Nanobody mutations against a MIP18 family-like domain

The site on this MIP18 family-like domain-containing protein from Bacilli posed a mixed chemical problem. An exposed strand edge offered backbone hydrogen bonds, while the helix beside it placed hydrophobic side chains among acidic and polar ones. A binder had to accommodate all of these within a small area. All structures and binding effects here were computational predictions, with no experimental measurements behind them.

Target sequence: MDLTRMREAKDLSPLEEALVERLTTVIDPELGIDLVNLGLIYRADLTQEGVLKVLMTLTTPMCPLADVLIEDLNLAFEDLEEVKEVEVTLTFDPPWTLDKLSRYAKIALGVF

Starting nanobody (VHH): EVQLVESGGGLVQAGGSLRLSCVASGINVEENIMAWYRQPPGNERDWVATIFGIVKIYADSVKGRFTVSRDNAKNTLYLQMNSLEPEDTATYYCWDSNNKIWGQGTLVTVSS

In silico complex, binder last:
Amino acid sequence: MDLTRMREAKDLSPLEEALVERLTTVIDPELGIDLVNLGLIYRADLTQEGVLKVLMTLTTPMCPLADVLIEDLNLAFEDLEEVKEVEVTLTFDPPWTLDKLSRYAKIALGVF
Amino acid sequence: EVQLVESGGGLVQAGGSLRLSCVASGINVEENIMAWYRQPPGNERDWVATIFGIVKIYADSVKGRFTVSRDNAKNTLYLQMNSLEPEDTATYYCWDSNNKIWGQGTLVTVSS
Repeated sequence: MDLTRMREAKDLSPLEEALVERLTTVIDPELGIDLVNLGLIYRADLTQEGVLKVLMTLTTPMCPLADVLIEDLNLAFEDLEEVKEVEVTLTFDPPWTLDKLSRYAKIALGVF
Repeated sequence: EVQLVESGGGLVQAGGSLRLSCVASGINVEENIMAWYRQPPGNERDWVATIFGIVKIYADSVKGRFTVSRDNAKNTLYLQMNSLEPEDTATYYCWDSNNKIWGQGTLVTVSS
């Protein structure tokens, strides 16, 4: 499931919709916007073994993943039985840019 | 009171595998945000992987080659390292984020 642009995440199954909904509950503590609308989640794929493989970035390459973000990812999926494990890969290629913000996030942050 | 003791390092040929162990006392690895870091010779300590609950997070440089896991009954954290490259040569440290405690480290040397 490719999440690099919000318009590319259409025709989702009910399970895929649930996965996106749960990812959307994870809020960047500095910006106050969820990871999906910020364009930080590049891909999310659930294996048949129940491993949710998430490819994501951060807004700055020098910032390690914050403890709050880790805790929120754990909580977001703890009650969804189809997800047995969440495997996150952090990447900075391609680097994050303001163009990755959804329309909602641009309005919320005052970015045009 | 809190102690982390790493083991399993050594000399290995490129393409080889090693499994590192971190035996903990004074904490419960199941309940804490636990991580592996590595310090290449003459360089800064770099983050490798984090585990908390069902969430595992990896640096892009190790994705698909390294797997973090734990055995809660043995209170032990593991790092399975496959397809090792000379660039993986470093002292590997176990880290307890909750108590901000490092282990003493275990040296991994990957020869070409």

Numbering runs sequentially along each chain and follows no antibody scheme. In the starting model, the binder's CDR2 paired with the target strand at Val86, Val88 and Leu90 and lay against the helix around Ile70 and Asn74. Mutations always refer to the binder, and each mutant was made from and compared with the template, the best design up to that point.

The mutation p.Tyr58Val replaced a CDR2 residue that rested on target Glu87 and formed backbone hydrogen bonds with Val88 and Leu90. If it were made, binding would probably be severely compromised. No reliable pose emerged. Valine suits a strand and retains the backbone groups, so the loss suggested that the tyrosine side chain itself mattered.

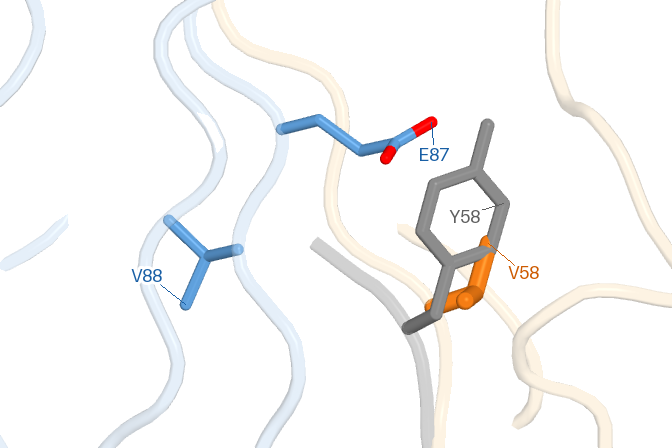
The p.Tyr58Val mutant laid onto the template's pose near Glu87 and Val88, with the old side chain gray, the new one orange and target residues blue. In every panel, a dashed line is a polar contact in that particular model; a bond that most other predictions lack is treated as absent in the text.

In p.Gly53Asn/p.Ile57Thr/p.Tyr58Asn, all in CDR2, Gly53 had grazed target Asn74, Ile57 had packed against Leu65, Ile70, Val88 and Leu90, and Tyr58 had paired with the strand. Predicted binding got much worse. The binder moved: Asn53 hydrogen-bonded to the backbone of target Leu109, Thr57 to that of Glu30, and Asn58 found no lasting partner. Losing two large side chains together may have undone the original fit.

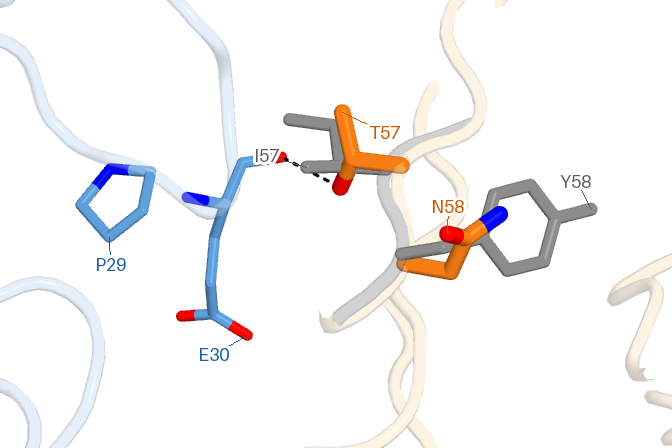
The p.Ile57Thr and p.Tyr58Asn mutations near target Pro29 and Glu30, with the old binder laid onto the new pose.

The CDR2 mutant p.Thr50Asp/p.Phe52Tyr/p.Gly53Glu altered light contacts with target Ile70 (Thr50) and Asn74 (Gly53), along with the Phe52 ring lying on Ile70, Glu71 and Asn74. Incorporating these was predicted to reduce affinity sharply. The complex could not be modelled with confidence. Two added carboxylates facing an acidic helix were a plausible cause, though neither was tested alone.

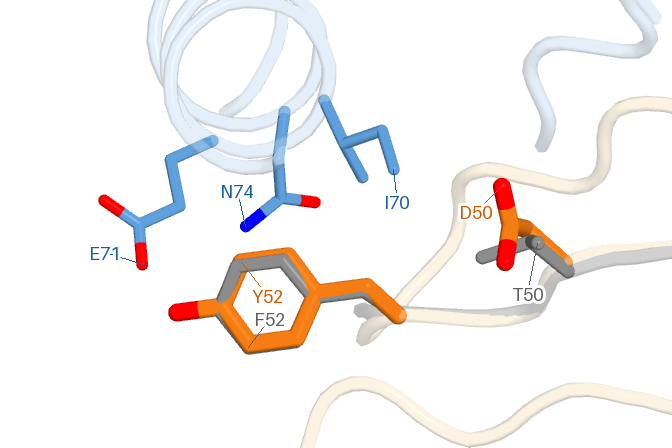
The p.Phe52Tyr and p.Thr50Asp mutations laid onto the template's pose by target Ile70, Glu71 and Asn74.

With p.Val55Phe/p.Ile57Tyr/p.Ser97Arg, the affected contacts were Val55 on target Leu73 and Asn74, Ile57 in its hydrophobic patch, and a hydrogen bond from CDR3 Ser97 to Asp67. When these were applied, the modelled interaction weakened greatly. No dependable pose remained. The two rings may have overfilled the space between helix and strand, whatever arginine offered Asp67.

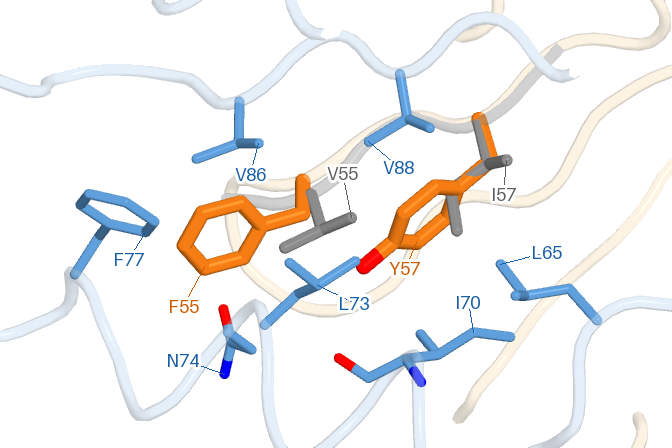
The p.Ile57Tyr and p.Val55Phe mutations laid onto the template's pose among target Ile70, Leu73, Phe77 and Val88.

The mutation p.Tyr58Asp revisited the strand-pairing residue over target Glu87. Predicted binding deteriorated steeply versus the template, and the binder's placement became uncertain. Like valine, aspartate lacked the ring's packing surface, and it would also have brought a negative charge toward Glu87.

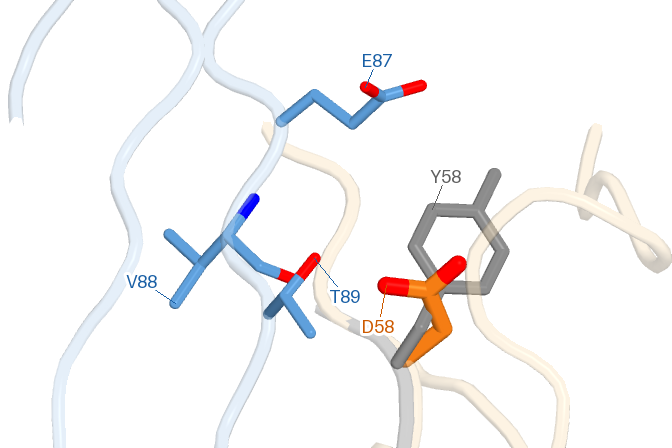
The p.Tyr58Asp mutant laid onto the template's pose beside target Glu87, Val88 and Thr89.

The mutant p.Phe52Tyr/p.Ile57Gln/p.Ser97Asn changed the ring on the target helix, the isoleucine against Ile70, Val88 and Leu90, and the hydrogen bond to Asp67. It was likely a major setback for binding, yielding no credible pose. Burying a glutamine amide among hydrophobic residues could have been costly, but the three effects were not separable here.

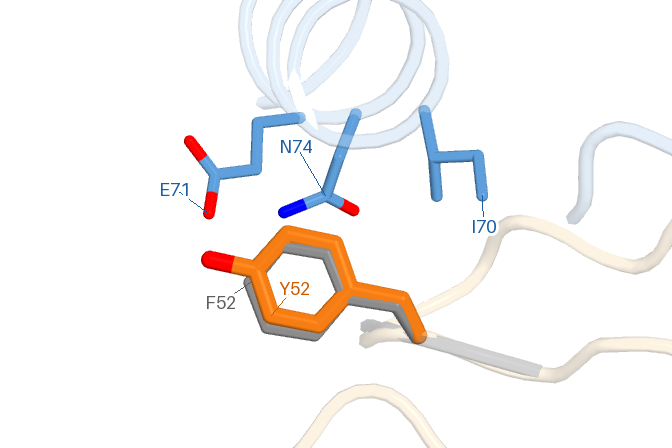
The p.Phe52Tyr mutation laid onto the template's pose against target Ile70, Glu71 and Asn74.

In p.Ile33Tyr/p.Lys56Arg/p.Ile57Asn, CDR1 Ile33 had leaned on target Asp67 and Glu71, Lys56 had formed a salt bridge with Glu85 and backbone bonds with Val86 and Val88, and Ile57 had filled the hydrophobic patch. Binding would probably be badly impaired by this combination. The model settled on no clear arrangement. Arginine preserved the charge, making polarity at 57 or bulk at 33 the likelier suspects.

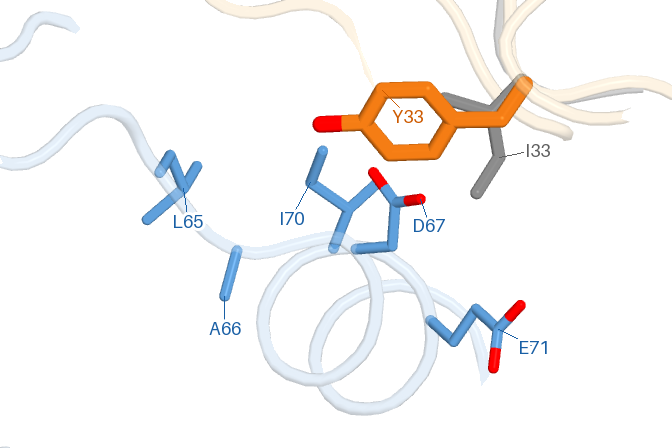
The p.Ile33Tyr mutation laid onto the template's pose near target Asp67, Ile70 and Glu71.

The single mutation p.Ser97Asn exchanged the CDR3 hydroxyl that hydrogen-bonded to target Asp67 for an amide. Here predicted binding got better, and the mutant became the template. Asn97 kept the bond, and binder Ile57 gained contact with target Leu69. The longer donor may have let the binder settle more favorably. This also suggested that the earlier triple containing p.Ser97Asn had suffered from its other mutations.

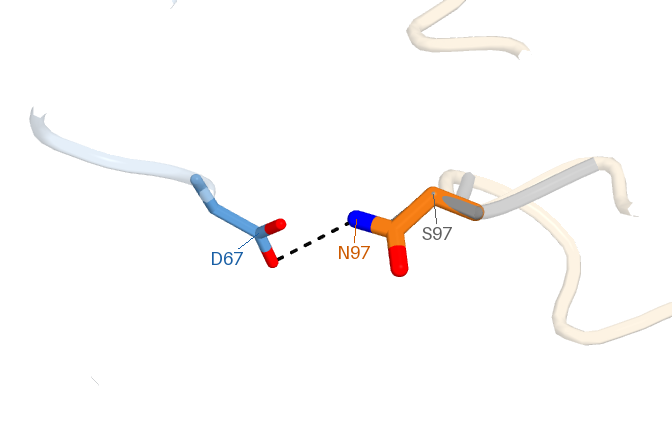
The p.Ser97Asn mutation beside target Asp67.

The mutant p.Thr50Tyr/p.Ile54Asp/p.Ile57Met replaced Thr50 on target Ile70, Ile57 on Leu69, Ile70, Val88 and Leu90, and Ile54, which packed against Phe77 and Val86 and bonded through its backbone to Asn74 and Val86. Incorporating them was expected to cut affinity heavily. No trustworthy pose was found. A carboxylate against Phe77 and crowding at 50 were both possible reasons.

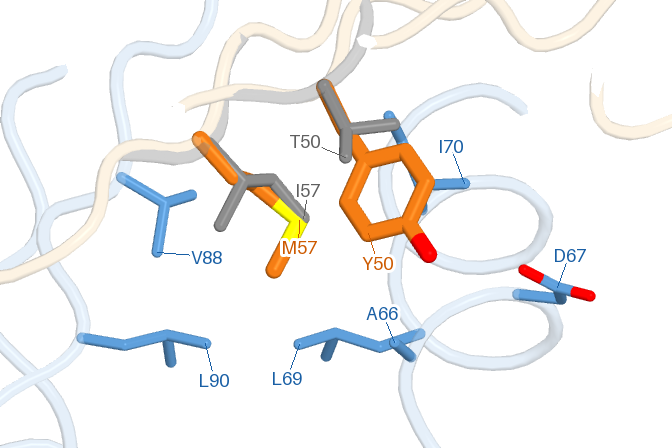
The p.Ile57Met and p.Thr50Tyr mutations laid onto the template's pose near target Leu69, Ile70, Val88 and Leu90.

The mutation p.Asn32Tyr affected a CDR1 residue with no stable target contact. When it was applied, the modelled interaction weakened drastically, leaving no convincing pose. The contacts did not explain this, although Asn32 might have helped shape the binder's loops.

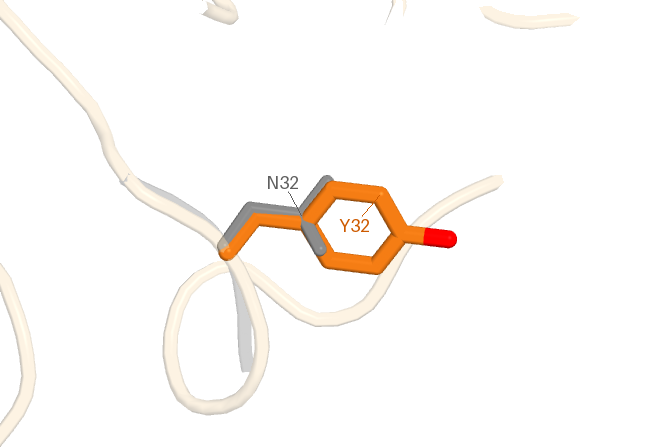
The p.Asn32Tyr mutant laid onto the template's pose, with no target residue close enough to draw.

With p.Phe52Val, the ring spanning target Ile70, Glu71 and Asn74 gave way to a small branched group. Predicted binding fell far below the template's. Val52 still touched Ile70 and made a backbone hydrogen bond to Asn74, but the packing on Glu71 and Asn74 was gone, and binder Ile33 lost contact with Ile70. Valine was apparently too small to cover this helix face.

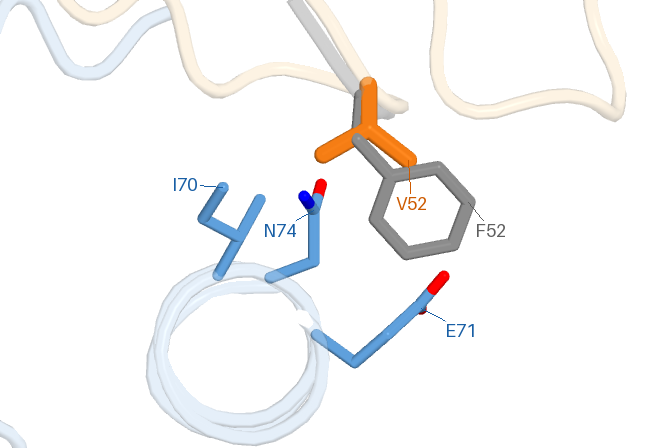
The p.Phe52Val mutation against target Ile70, Glu71 and Asn74.

The mutation p.Asn97Met replaced the amide bonded to target Asp67 with a thioether. It was likely a large step backward for binding. Met97 merely rested on Asp67, and binder Ile57 lost Leu69. Serine and asparagine could both donate a hydrogen bond to the carboxylate, so methionine's inability to do so was a reasonable explanation.

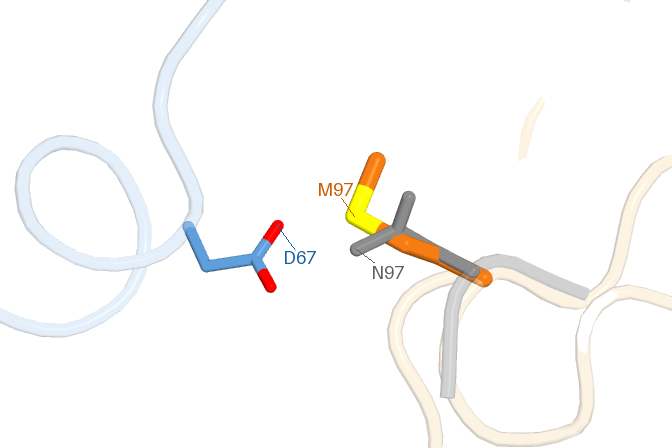
The p.Asn97Met mutation next to target Asp67.

In p.Ala59Glu, the original CDR2 residue had only brushed target Leu90. If this change were made, binding would probably suffer greatly. Glu59 likewise hardly reached Leu90, while binder Ile57 lost Leu69. These small shifts explained little, though extra negative charge near an acidic target may have contributed.

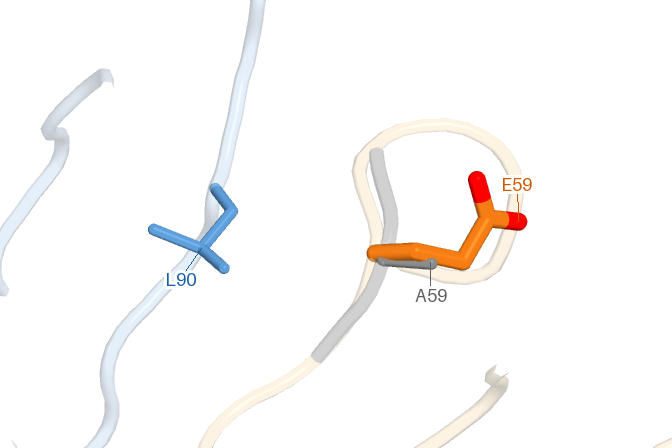
The p.Ala59Glu mutation near target Leu90.

The mutation p.Val55Thr swapped a methyl for a hydroxyl in a side chain now surrounded by target Ile70, Leu73, Asn74 and Val86. Predicted binding became far worse, and no pose was well supported. Because the two residues are nearly the same shape, the likely cost was burying a polar group.

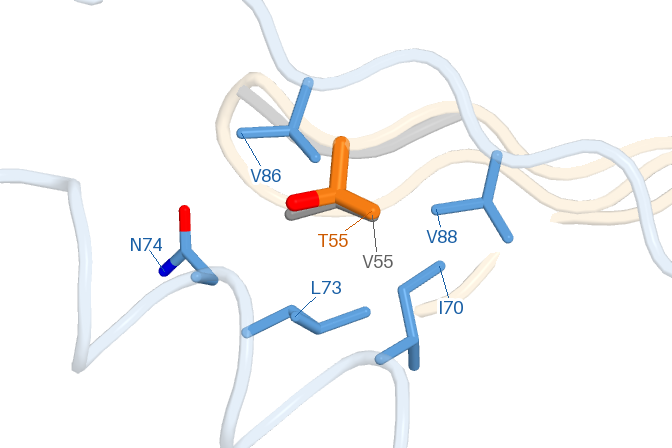
The p.Val55Thr mutant laid onto the template's pose among target Ile70, Leu73, Asn74, Val86 and Val88.

The mutant p.Glu31Asn/p.Gly53Lys/p.Asn98Asp changed Gly53, which skimmed target Asn74, and two residues without persistent contacts, Glu31 in CDR1 and Asn98 in CDR3. Incorporating them was predicted to boost affinity, and this became the template. Lys53 packed against Asn74, Asn31 and Asp98 stayed out of steady contact, and binder Ile54 lost its packing on Val86. The added contact and a more positive net charge may have helped, but no single mutation could be credited.

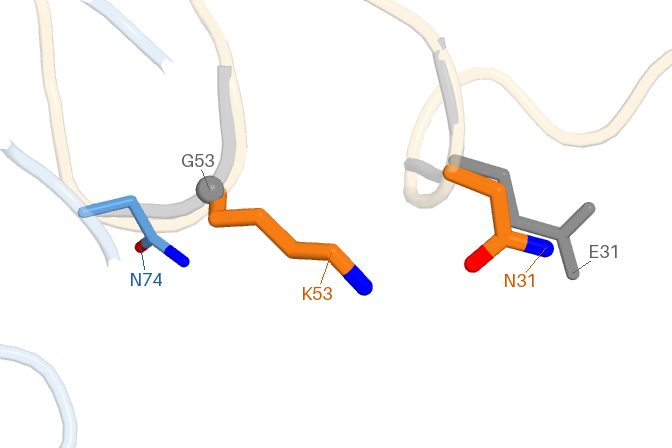
The p.Gly53Lys and p.Glu31Asn mutations, with target Asn74.

In p.Lys53Ser/p.Ile54His/p.Val55Phe, the three neighbors had packed against target Asn74, Phe77 and the pocket around Leu73, respectively. When the set was applied, the modelled interaction weakened markedly. The binder had no reliable placement. Phenylalanine at 55 again accompanied a loss, consistent with a tight pocket, though it was never tested alone.

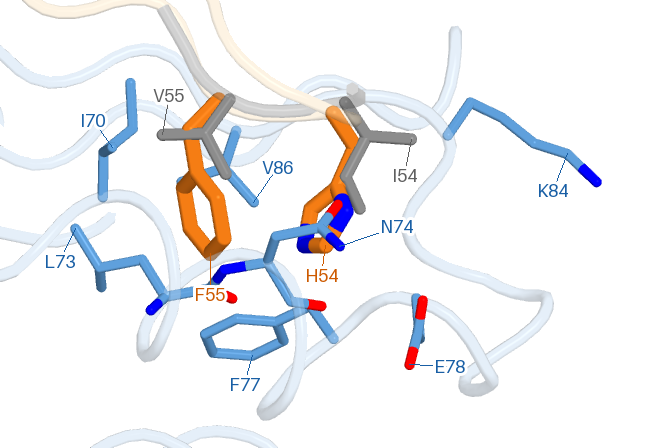
The p.Val55Phe and p.Ile54His mutations laid onto the template's pose near target Leu73, Asn74, Phe77 and Val86.

The mutant p.Phe52Leu/p.Val55Asp/p.Asn97Asp replaced the ring on the target helix, the valine in the Leu73 pocket, and Asn97, by now only grazing Asp67. Predicted binding deteriorated sharply against the template. In a different pose, Leu52 lay on target Glu82, Asp97 on Pro14, and Asp55 against Leu80, Glu81 and Glu82, with backbone hydrogen bonds to both glutamates but its charge close to that of Glu82. The original site probably disfavored carboxylates in the pocket and opposite Asp67.

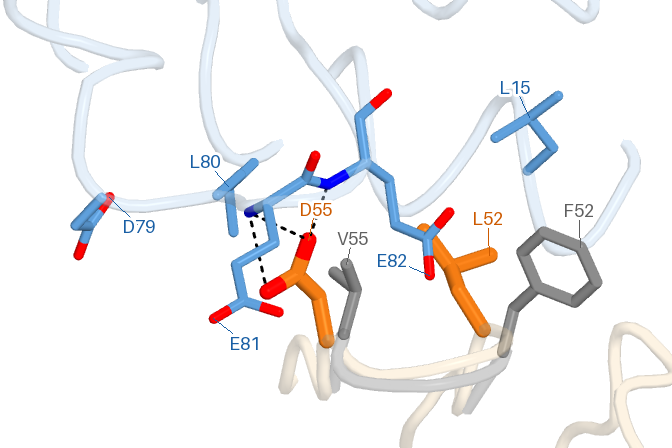
The p.Val55Asp and p.Phe52Leu mutations near target Leu80, Glu81 and Glu82, with the old binder laid onto the new pose.

With p.Lys53Gln/p.Ile57Gly/p.Tyr58Phe, the contacts involved were Lys53 on target Asn74, Ile57 on Ala66, Ile70, Val88 and Leu90, and Tyr58 along the strand. This was likely a serious setback for binding, with no dependable pose. Glycine would have emptied the hydrophobic patch and loosened the strand, so the result said little about phenylalanine at 58.

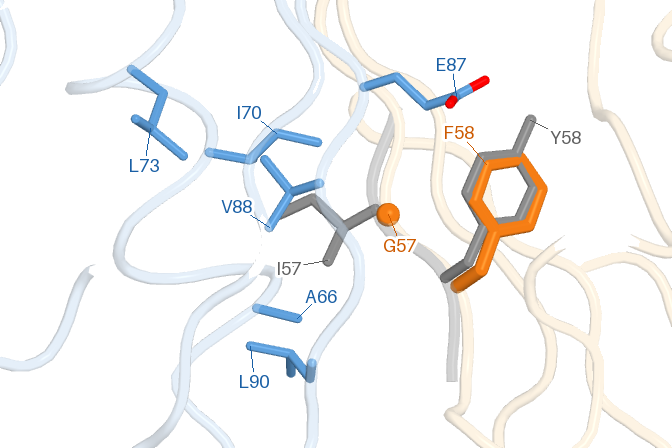
The p.Ile57Gly and p.Tyr58Phe mutations laid onto the template's pose near target Ile70, Glu87, Val88 and Leu90.

The best design overall carried p.Glu31Asn/p.Gly53Lys/p.Ser97Asn/p.Asn98Asp. It was predicted to bind far better than the starting nanobody, and its interface was modelled with confidence.

Final sequence: EVQLVESGGGLVQAGGSLRLSCVASGINVENNIMAWYRQPPGNERDWVATIFKIVKIYADSVKGRFTVSRDNAKNTLYLQMNSLEPEDTATYYCWDNDNKIWGQGTLVTVSS

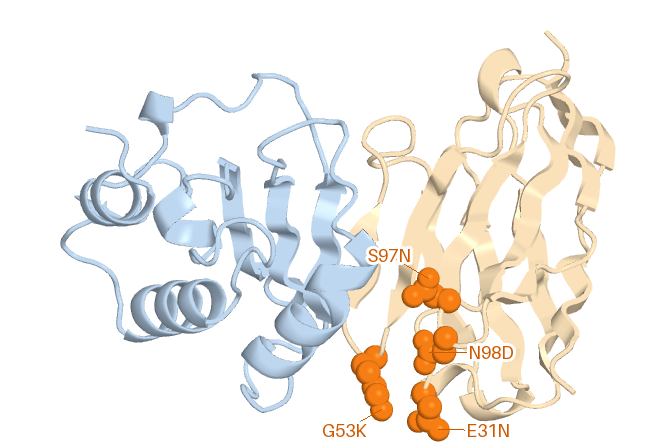
The whole final complex, with the target pale blue, the binder pale orange and side chains that differ from the start as orange spheres.

The predictions favored a binder that paired its backbone with target Val86, Val88 and Leu90 through Ile54, Lys56, Tyr58 and framework Asp60, with Lys56 bridging to Glu85. Single mutants supported a large ring at 52 over the helix, a nonpolar valine at 55 and tyrosine at 58 over Glu87. Ile54 and Ile57 supplied branched hydrophobic packing, although they were only changed in combinations, all predicted to bind much worse.

At the rim, the predictions favored a neutral hydrogen-bond donor at 97, though its contact with target Asp67 had faded in the final model, and lysine at 53 as part of a set. They argued against polar groups or extra bulk between helix and strand, acidic residues at 58 or 59, and tyrosine at 32, even though that position made no steady contact with the target.